Biochemist: The target is a FeoA family protein from Alphaproteobacteria: MTARICLGDTPCGFCGTIAAITVDGAHNGIPPAEIERRLLELGFVEGARVEVLHEGPVGKDPIAVRVDNATIALRRREAMSILVV

The starting nanobody, numbered sequentially along the chain, is: QVQLVESGGGLVQPGGSLRLSCAASGFTVRLQDMAWFRQAPGKEREGVSWLSSIDGSTTYVDSVKDRFTISRHNANNTVYLQMNMLKPEDTAIYYCAASLFVALGRGASSYDYWGQGTQVTVSS

Modelled complex:
């Protein structure tokens, strides 16, 4: 059984597969449904492969994530909504 | 509901100053990438100034560098654009914009939320 972890908790160089998008409550006042919709639009869907390519020098934030063939920058708090295995 | 409302535009003589305000609701400006864009008549919307939520760094298009200053005031949830030494070529509608996630580029397509704009006119 593969444990699910949040993408926001993964180190630079992590490679994995998206297991779920789980937005718990508003982040920075932005509604959960809007956050989920935008993540899906960017390609963060179940079964998609992700790779953490880079992280910033301040608080290891933001992270640059490859999802399929796109590179997306996320704050780690935003990446907490993405569960991976 | 995310909302951005610009104010502070107007008519000003060359060399003058204006301060634009962007009052935000539905999110905290400290935690989002913010930007000012402008659109002159018959021209494409262009980026003017960018404020990073990650480290607070500011960036400016070359034509306004050293004349414009972007800032935020967290207590009133407002982003400002201080415009000094205004020139006729600065005449445009100025828009406040916010990105939902980290903005990778400086172009308008990197920003998800927009105000309605405030007119700035610089003429004799």
């Amino acid at each position: 059984m593969t444990a699910r972890i949040c993408l926001g908790d993964t180190p630079c160089g992590f490679c994995g597969t998206i297991a779920a998008i789980t937005v718990d409550g508003a982040h920075n006042g932005i509604p959960p449904a809007e956050i989920e919709r935008r993540l899906l639009e960017l390609g963060f869907v179940e079964g998609a492969r992700v790779e953490v390519l880079h992280e910033g020098p301040v608080g290891k934030d933001p992270i640059a994530v490859r999802v399929d063939n796109a590179t997306i920058a996320l704050r780690r708090r935003e990446a907490m909504s993405i569960l991976v295995v | 509901q995310v909302q951005l409302v610009e104010s502070g535009g107007g008519l000003v003589q060359p060399g003058g100053s204006l301060r634009l305000s962007c009052a935000a609701s539905g999110f905290t400006v400290r935690l989002q990438d913010m930007a000012w864009f402008r659109q002159a008549p018959g021209k494409e919307r262009e980026g003017v100034s960018w404020l990073s939520s990650i480290d607070g760094s500011t960036t400016y298009v070359d034509s306004v560098k050293d004349r414009f200053t972007i800032s935020r005031h967290n207590a009133n949830n407002t982003v400002y654009l201080q415009m000094n030494m205004l020139k006729p070529e600065d005449t445009a509608i100025y828009y406040c914009a916010a990105s939902l996630f980290v903005a990778l580029g400086r172009g308008a397509s990197s920003y998800d939320y927009w105000g309605q704009g405030t007119q700035v006119t610089v003429s004799s």

Structural biologist: All structures and outcomes here are computed predictions, untested by experiment.

Biochemist: The first candidate is L31M+S53D. The nanobody's Leu31, in CDR1, touches target Asn28 and Arg75; Ser53, in CDR2, hydrogen-bonds to that arginine. Is the predicted binding weaker?

Structural biologist: No, better binding is predicted, so this becomes the parent. Met31 contacts target Asn28 and Arg77, and Asp53 forms salt bridges with Arg75 and Arg77. Complementing their positive charge plausibly helps, though neither mutation is isolated.

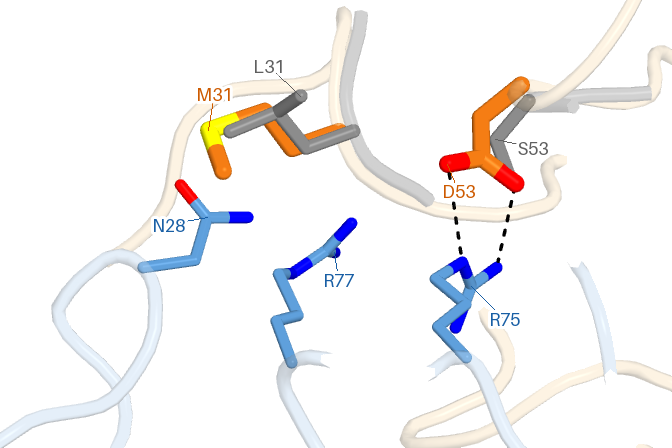
L31M+S53D beside Asn28, Arg75 and Arg77, with old side chains gray, new ones orange and target residues blue. Here and below, any dashes link polar atoms that lie close in one sampled model; the description keeps to bonds found in a majority of the models.

Biochemist: Leu100, in CDR3, rests against target Ile30 and Arg38. What is L100M predicted to do to engagement?

Structural biologist: Probably nothing, so the parent stays. Methionine also reaches target Glu34, but seems an equivalent hydrophobic filler.

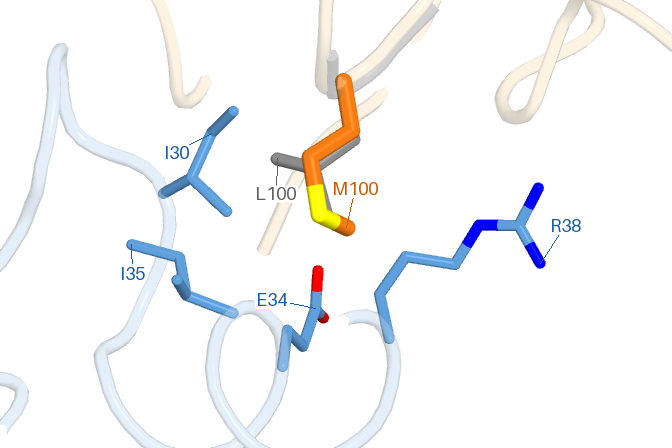
L100M with target Ile30, Glu34, Ile35 and Arg38.

Biochemist: Is L100M+L104S worth pursuing? Leu104, also in CDR3, lies against target Ile72 and Ala73.

Structural biologist: Yes, it is predicted to bind better and becomes the parent. Met100 sits as in the last candidate, while Ser104 makes no steady contact. Since L100M alone is neutral, the gain points to L104S, though the contacts don't explain it.

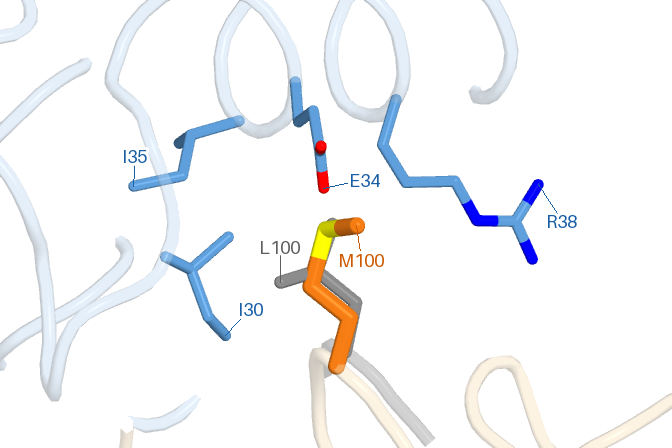
L100M with target Ile30, Glu34, Ile35 and Arg38.

Biochemist: Met100 touches target Ile30, Glu34 and Arg38; Val102 touches Ala73, Leu74 and Arg75. Is M100R+V102Y expected to bind less well?

Structural biologist: Yes, far less well, with no reliable modelled complex. Arginine might be repelled by target Arg38, or tyrosine might be too bulky.

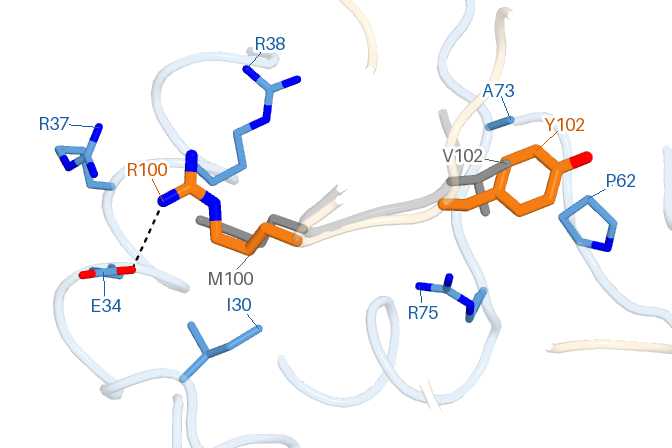
M100R+V102Y amid target residues including Glu34, Arg38, Ala73 and Arg75.

Biochemist: What do you predict for T28P+M100L? The backbone of CDR1's Thr28 hydrogen-bonds to target Asn28, and Met100 lies by Ile30, Glu34 and Arg38.

Structural biologist: Probably weaker engagement. Pro28 merely touches target Asn28, Leu100 loses Glu34, and the nanobody's Gln32 loses its hydrogen bonds. Proline, lacking a backbone NH, is the likelier culprit, since leucine and methionine were interchangeable earlier.

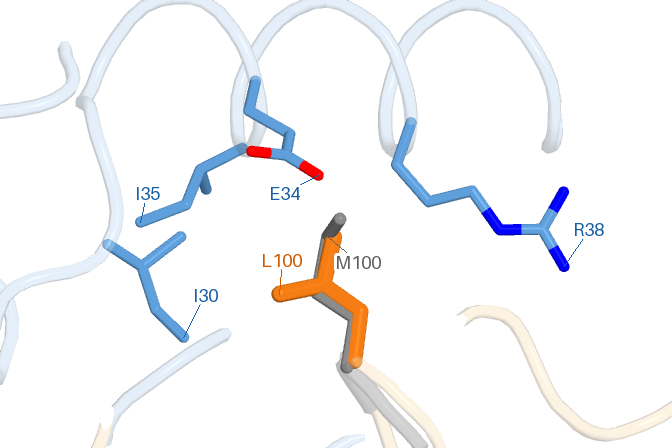
M100L with target Ile30, Glu34, Ile35 and Arg38.

Biochemist: Met31 contacts target Asn28 and Arg77, and Gln32 hydrogen-bonds to both. Is M31Y+Q32F worth taking further?

Structural biologist: No, predicted binding is far worse. Tyr31 preserves methionine's contacts, but Phe32 trades the hydrogen bonds for contact with target Ile30, which suggests the trouble lies there.

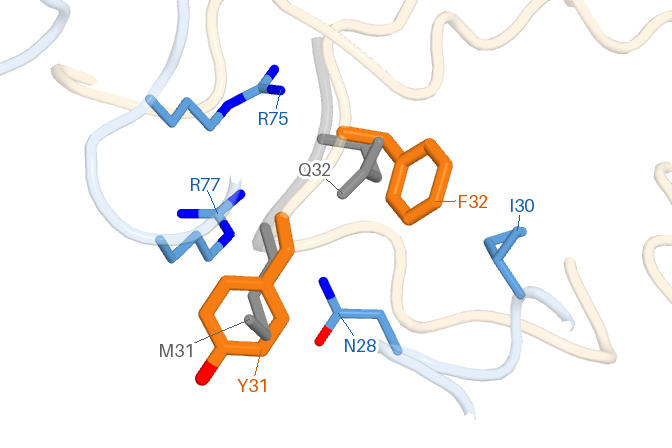
M31Y+Q32F with target Asn28, Ile30, Arg75 and Arg77.

Biochemist: Is Q32F alone, replacing that hydrogen-bonding glutamine, predicted to bind less well than the parent?

Structural biologist: Yes, much weaker binding is predicted, and no dependable pose emerges. This mutation suffices, probably because phenylalanine cannot replace the amide's bonds to target Asn28 and Arg77.

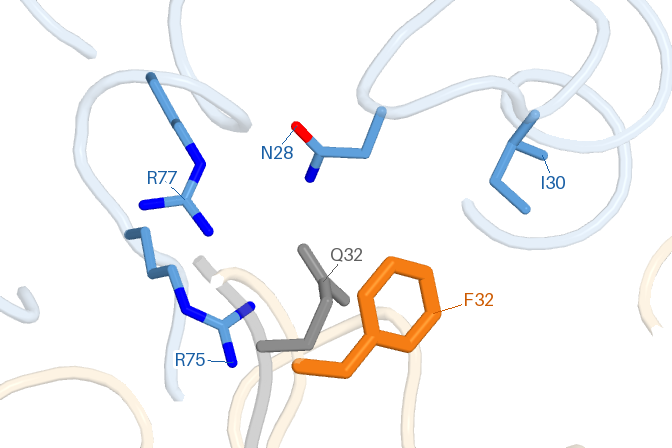
Q32F with target Asn28, Ile30, Arg75 and Arg77.

Biochemist: CDR1's Gly26 only grazes target Asn28 and Gly29, while Asp53 pairs with Arg75. What is the prediction for G26N+D53G?

Structural biologist: Probably weaker engagement. Asn26 stays peripheral, Gly53 hardly reaches target Arg75, and Met31 slips from Asn28 and Arg77. Losing the salt bridge is the likelier cause.

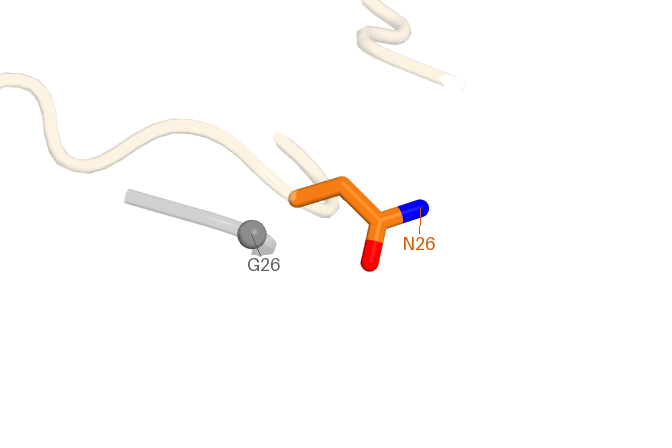
G26N, with no target residue close enough to draw.

Biochemist: Does V102T+Y113R merit pursuing? Val102 meets target Ala73, Leu74 and Arg75; CDR3's Tyr113 touches Ile30 and hydrogen-bonds to Glu34.

Structural biologist: No, it is predicted to bind far worse, without a credible pose. Threonine adds polarity at a hydrophobic contact and arginine removes an aromatic ring; either could matter.

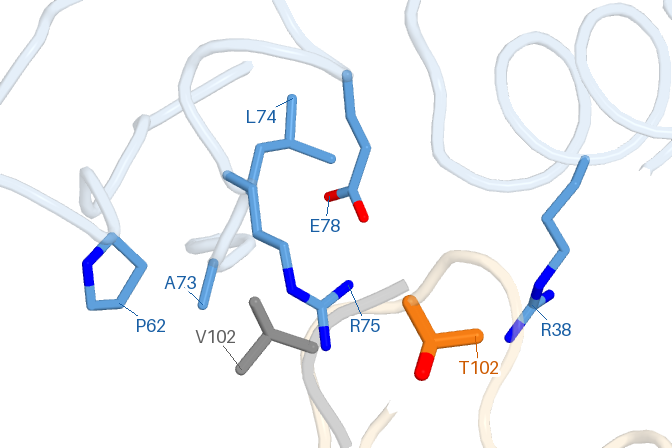
V102T overlaid on the parent's pose, near target Ala73, Leu74 and Arg75.

Biochemist: M31L+Q32A changes both residues facing target Asn28 and Arg77. Is it expected to show weaker binding?

Structural biologist: Yes, far weaker, and the modelled placement is uncertain. Leucine served at 31 originally, so I suspect alanine, which cannot make glutamine's side-chain hydrogen bonds.

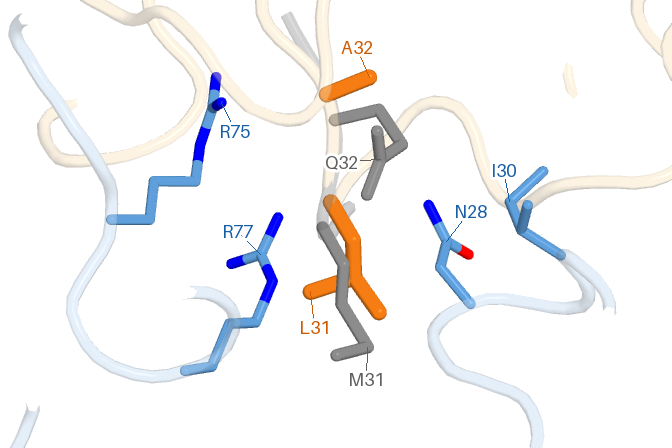
M31L+Q32A with target Asn28, Ile30, Arg75 and Arg77.

Biochemist: CDR2's Ile54 leans on target Pro62, and Tyr113 meets Ile30 and Glu34. What is your forecast for I54L+Y113N?

Structural biologist: Probably much weaker engagement, with no trustworthy pose. Asparagine may be too short to reach target Glu34, though leucine's different branching could also hurt.

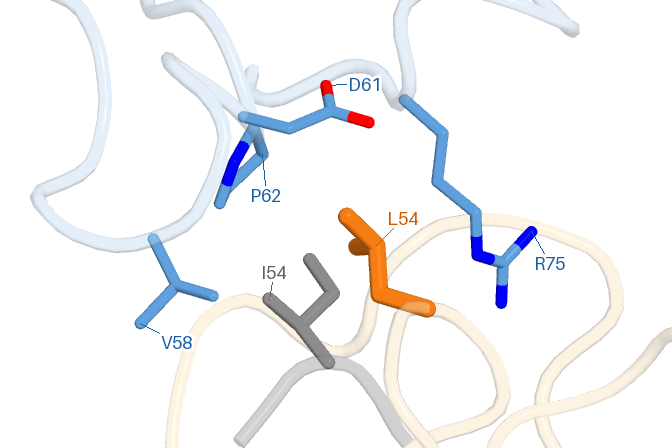
I54L with target Val58, Asp61, Pro62 and Arg75.

Biochemist: Is Q32L+V102F worth pursuing? Gln32 bonds to target Asn28 and Arg77, and Val102 adjoins Ala73, Leu74 and Arg75.

Structural biologist: No, computed binding is far worse, and the complex is poorly defined. Leucine approximates glutamine's size without its polarity, and phenylalanine may crowd valine's site.

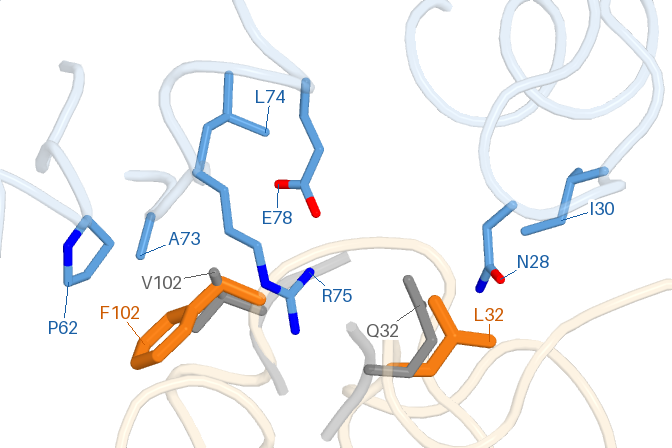
Q32L+V102F amid target residues including Asn28, Ala73, Leu74 and Arg75.

Biochemist: The nanobody's Asp33 and Asp53 both form salt bridges with target Arg75. Would D33L+D53P be expected to bind less well?

Structural biologist: Yes, far weaker binding is expected, with no convincing pose. Removing both charges presumably leaves the arginine uncompensated, and proline may also distort CDR2.

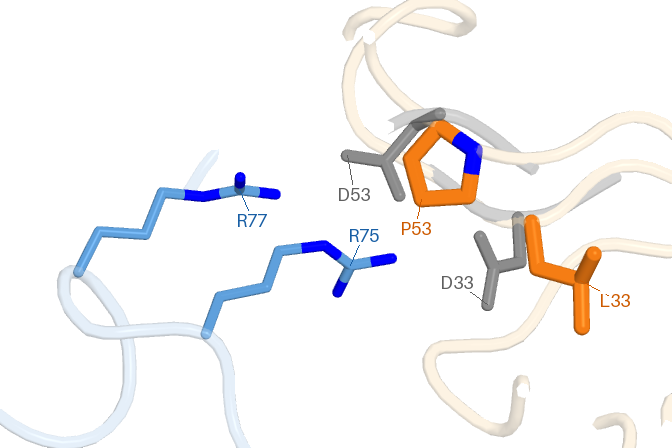
D33L+D53P overlaid on the parent's pose, with target Arg75 and Arg77.

Biochemist: CDR1's Phe27 sits against target Asn28. How is F27R predicted to affect engagement?

Structural biologist: It probably weakens it greatly. Arg27 touches target Pro31 instead, and CDR1 shifts: Val29 and Arg30 gain contacts while Thr28 and Met31 lose their backbone hydrogen bonds. The aromatic ring may hold this loop in register.

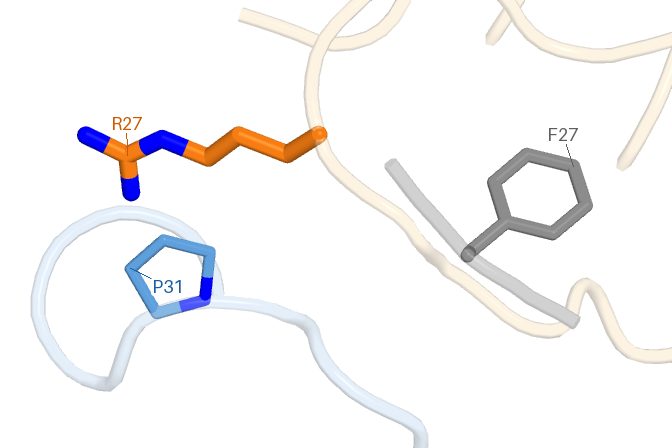
F27R near target Pro31, with the parent overlaid on the new pose.

Biochemist: What about pursuing F27A+V102T? Phe27 contacts target Asn28, and Val102 the stretch from Ala73 to Arg75.

Structural biologist: No, predicted binding is far poorer, and no pose is reliable. Losing the ring may again unsettle CDR1, but threonine's share is unknown.

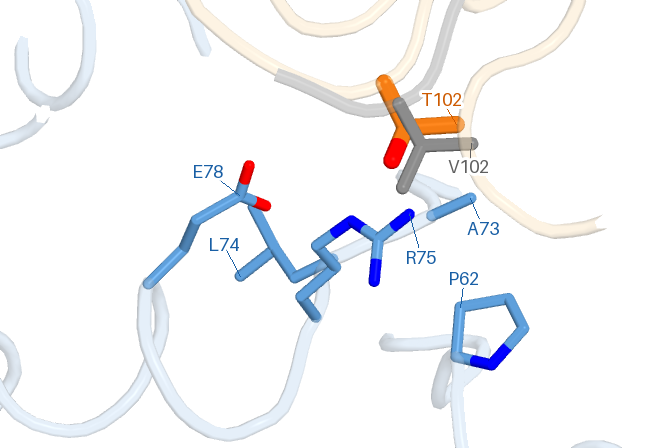
V102T with target Pro62, Ala73, Leu74, Arg75 and Glu78.

Biochemist: CDR3's Phe101 nestles among target Ile35, Arg38, Leu39, Leu42, Leu74 and Glu78. Is weaker binding predicted for F101I?

Structural biologist: No, better binding is expected, and it becomes the parent. Ile101 retains target Arg38, Leu39 and Leu42 and adds a backbone hydrogen bond to Arg75. Val102 moves onto Leu42, and Ala103 bonds backbone to backbone with Ala73. The smaller hydrophobe apparently lets the loop settle closer.

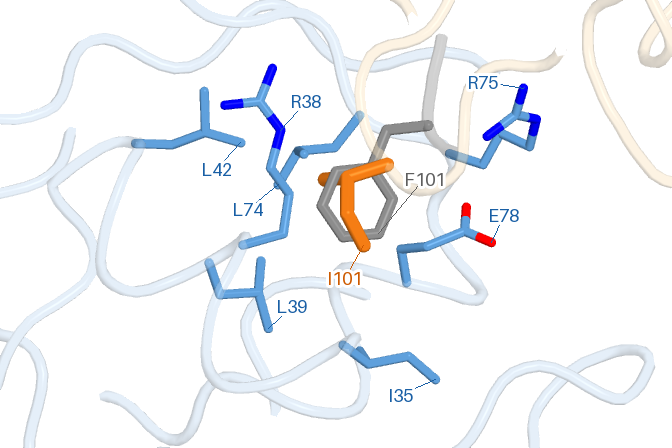
F101I amid target residues including Arg38, Leu39, Leu42 and Arg75.

Biochemist: Phe27 touches target Asn28, and CDR3's Ser110 just brushes Arg38. What do you predict for F27D+S110N?

Structural biologist: Probably far weaker engagement, with the placement unresolved. This fits the other replacements of Phe27, although Asn110 could contribute.

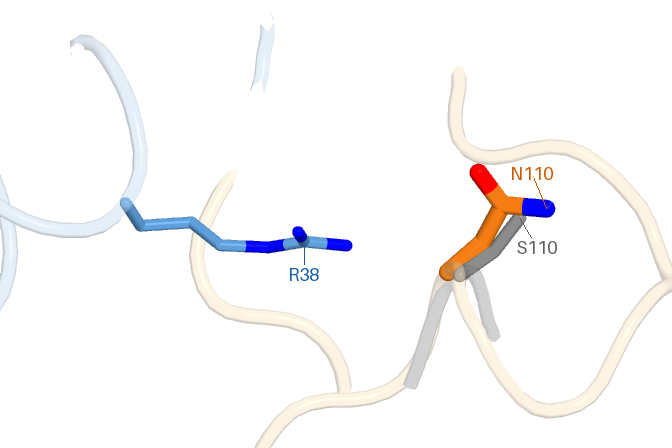
S110N overlaid on the parent's pose, beside target Arg38.

Biochemist: Met31 contacts target Asn28 and Arg77; Met100 now touches Ile30, Glu34, Ile35 and Arg38. Is M31L+M100L worth pursuing?

Structural biologist: Yes, it is predicted to bind better and replaces the parent. Leu31 keeps methionine's contacts. Leu100 retains target Ile30 and gains a backbone hydrogen bond to Arg75, while Ile101 reaches Leu74 and Glu78. Leucine may suit the loop as reshaped by F101I, but neither reversion is isolated here.

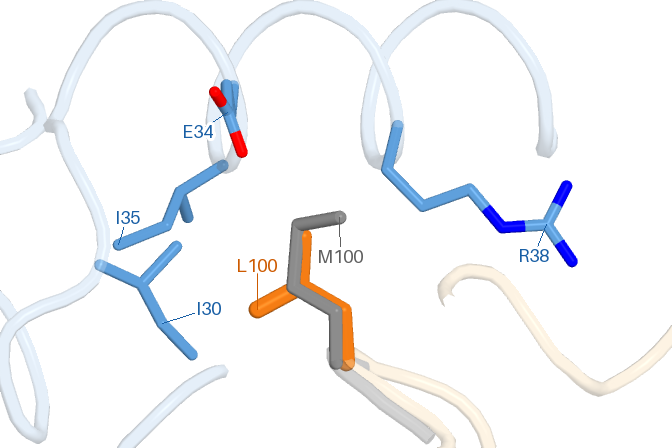
M100L with target Ile30, Glu34, Ile35 and Arg38.

Biochemist: Which design is best overall?

Structural biologist: That last one, which differs from the start by S53D+F101I+L104S. It is predicted to bind far better than the starting nanobody, with moderate confidence in the interface. Its sequence is: QVQLVESGGGLVQPGGSLRLSCAASGFTVRLQDMAWFRQAPGKEREGVSWLSDIDGSTTYVDSVKDRFTISRHNANNTVYLQMNMLKPEDTAIYYCAASLIVASGRGASSYDYWGQGTQVTVSS

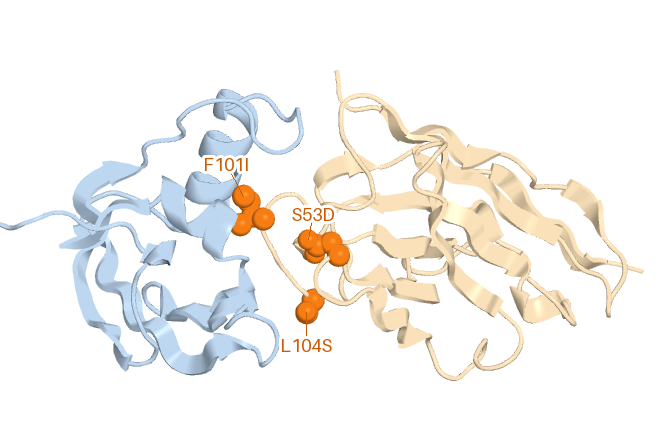
The final complex, with the target pale blue, the nanobody pale orange and side chains that differ from the start as orange spheres.

Biochemist: What does this target want from a binder?

Structural biologist: The predictions favor acidic partners for its arginines: the nanobody's Asp33 and Asp53 at target Arg75, with Asp53 also reaching Arg77, and Asp112 at Arg38. In CDR1 they favor aromatic Phe27 and the hydrogen bonds of Thr28 and Gln32 around target Asn28.

In CDR3 they favor moderately sized hydrophobes: Leu100 against target Ile30, and Ile101 and Val102 at the helical patch around Leu42, with the loop's backbone bonding to Ala73 and Arg75. Serine is preferred to leucine at 104. Ile54, by target Pro62, and Tyr113, by Glu34, look worth keeping, although they, like Val102, change only in paired mutations.

The clearest things to avoid are phenylalanine at 32 and arginine at 27. Paired mutations also caution against other nonpolar residues at 32, losing the ring at 27, proline at 28, bulky or polar residues at 102, and removing the charges that face target Arg75.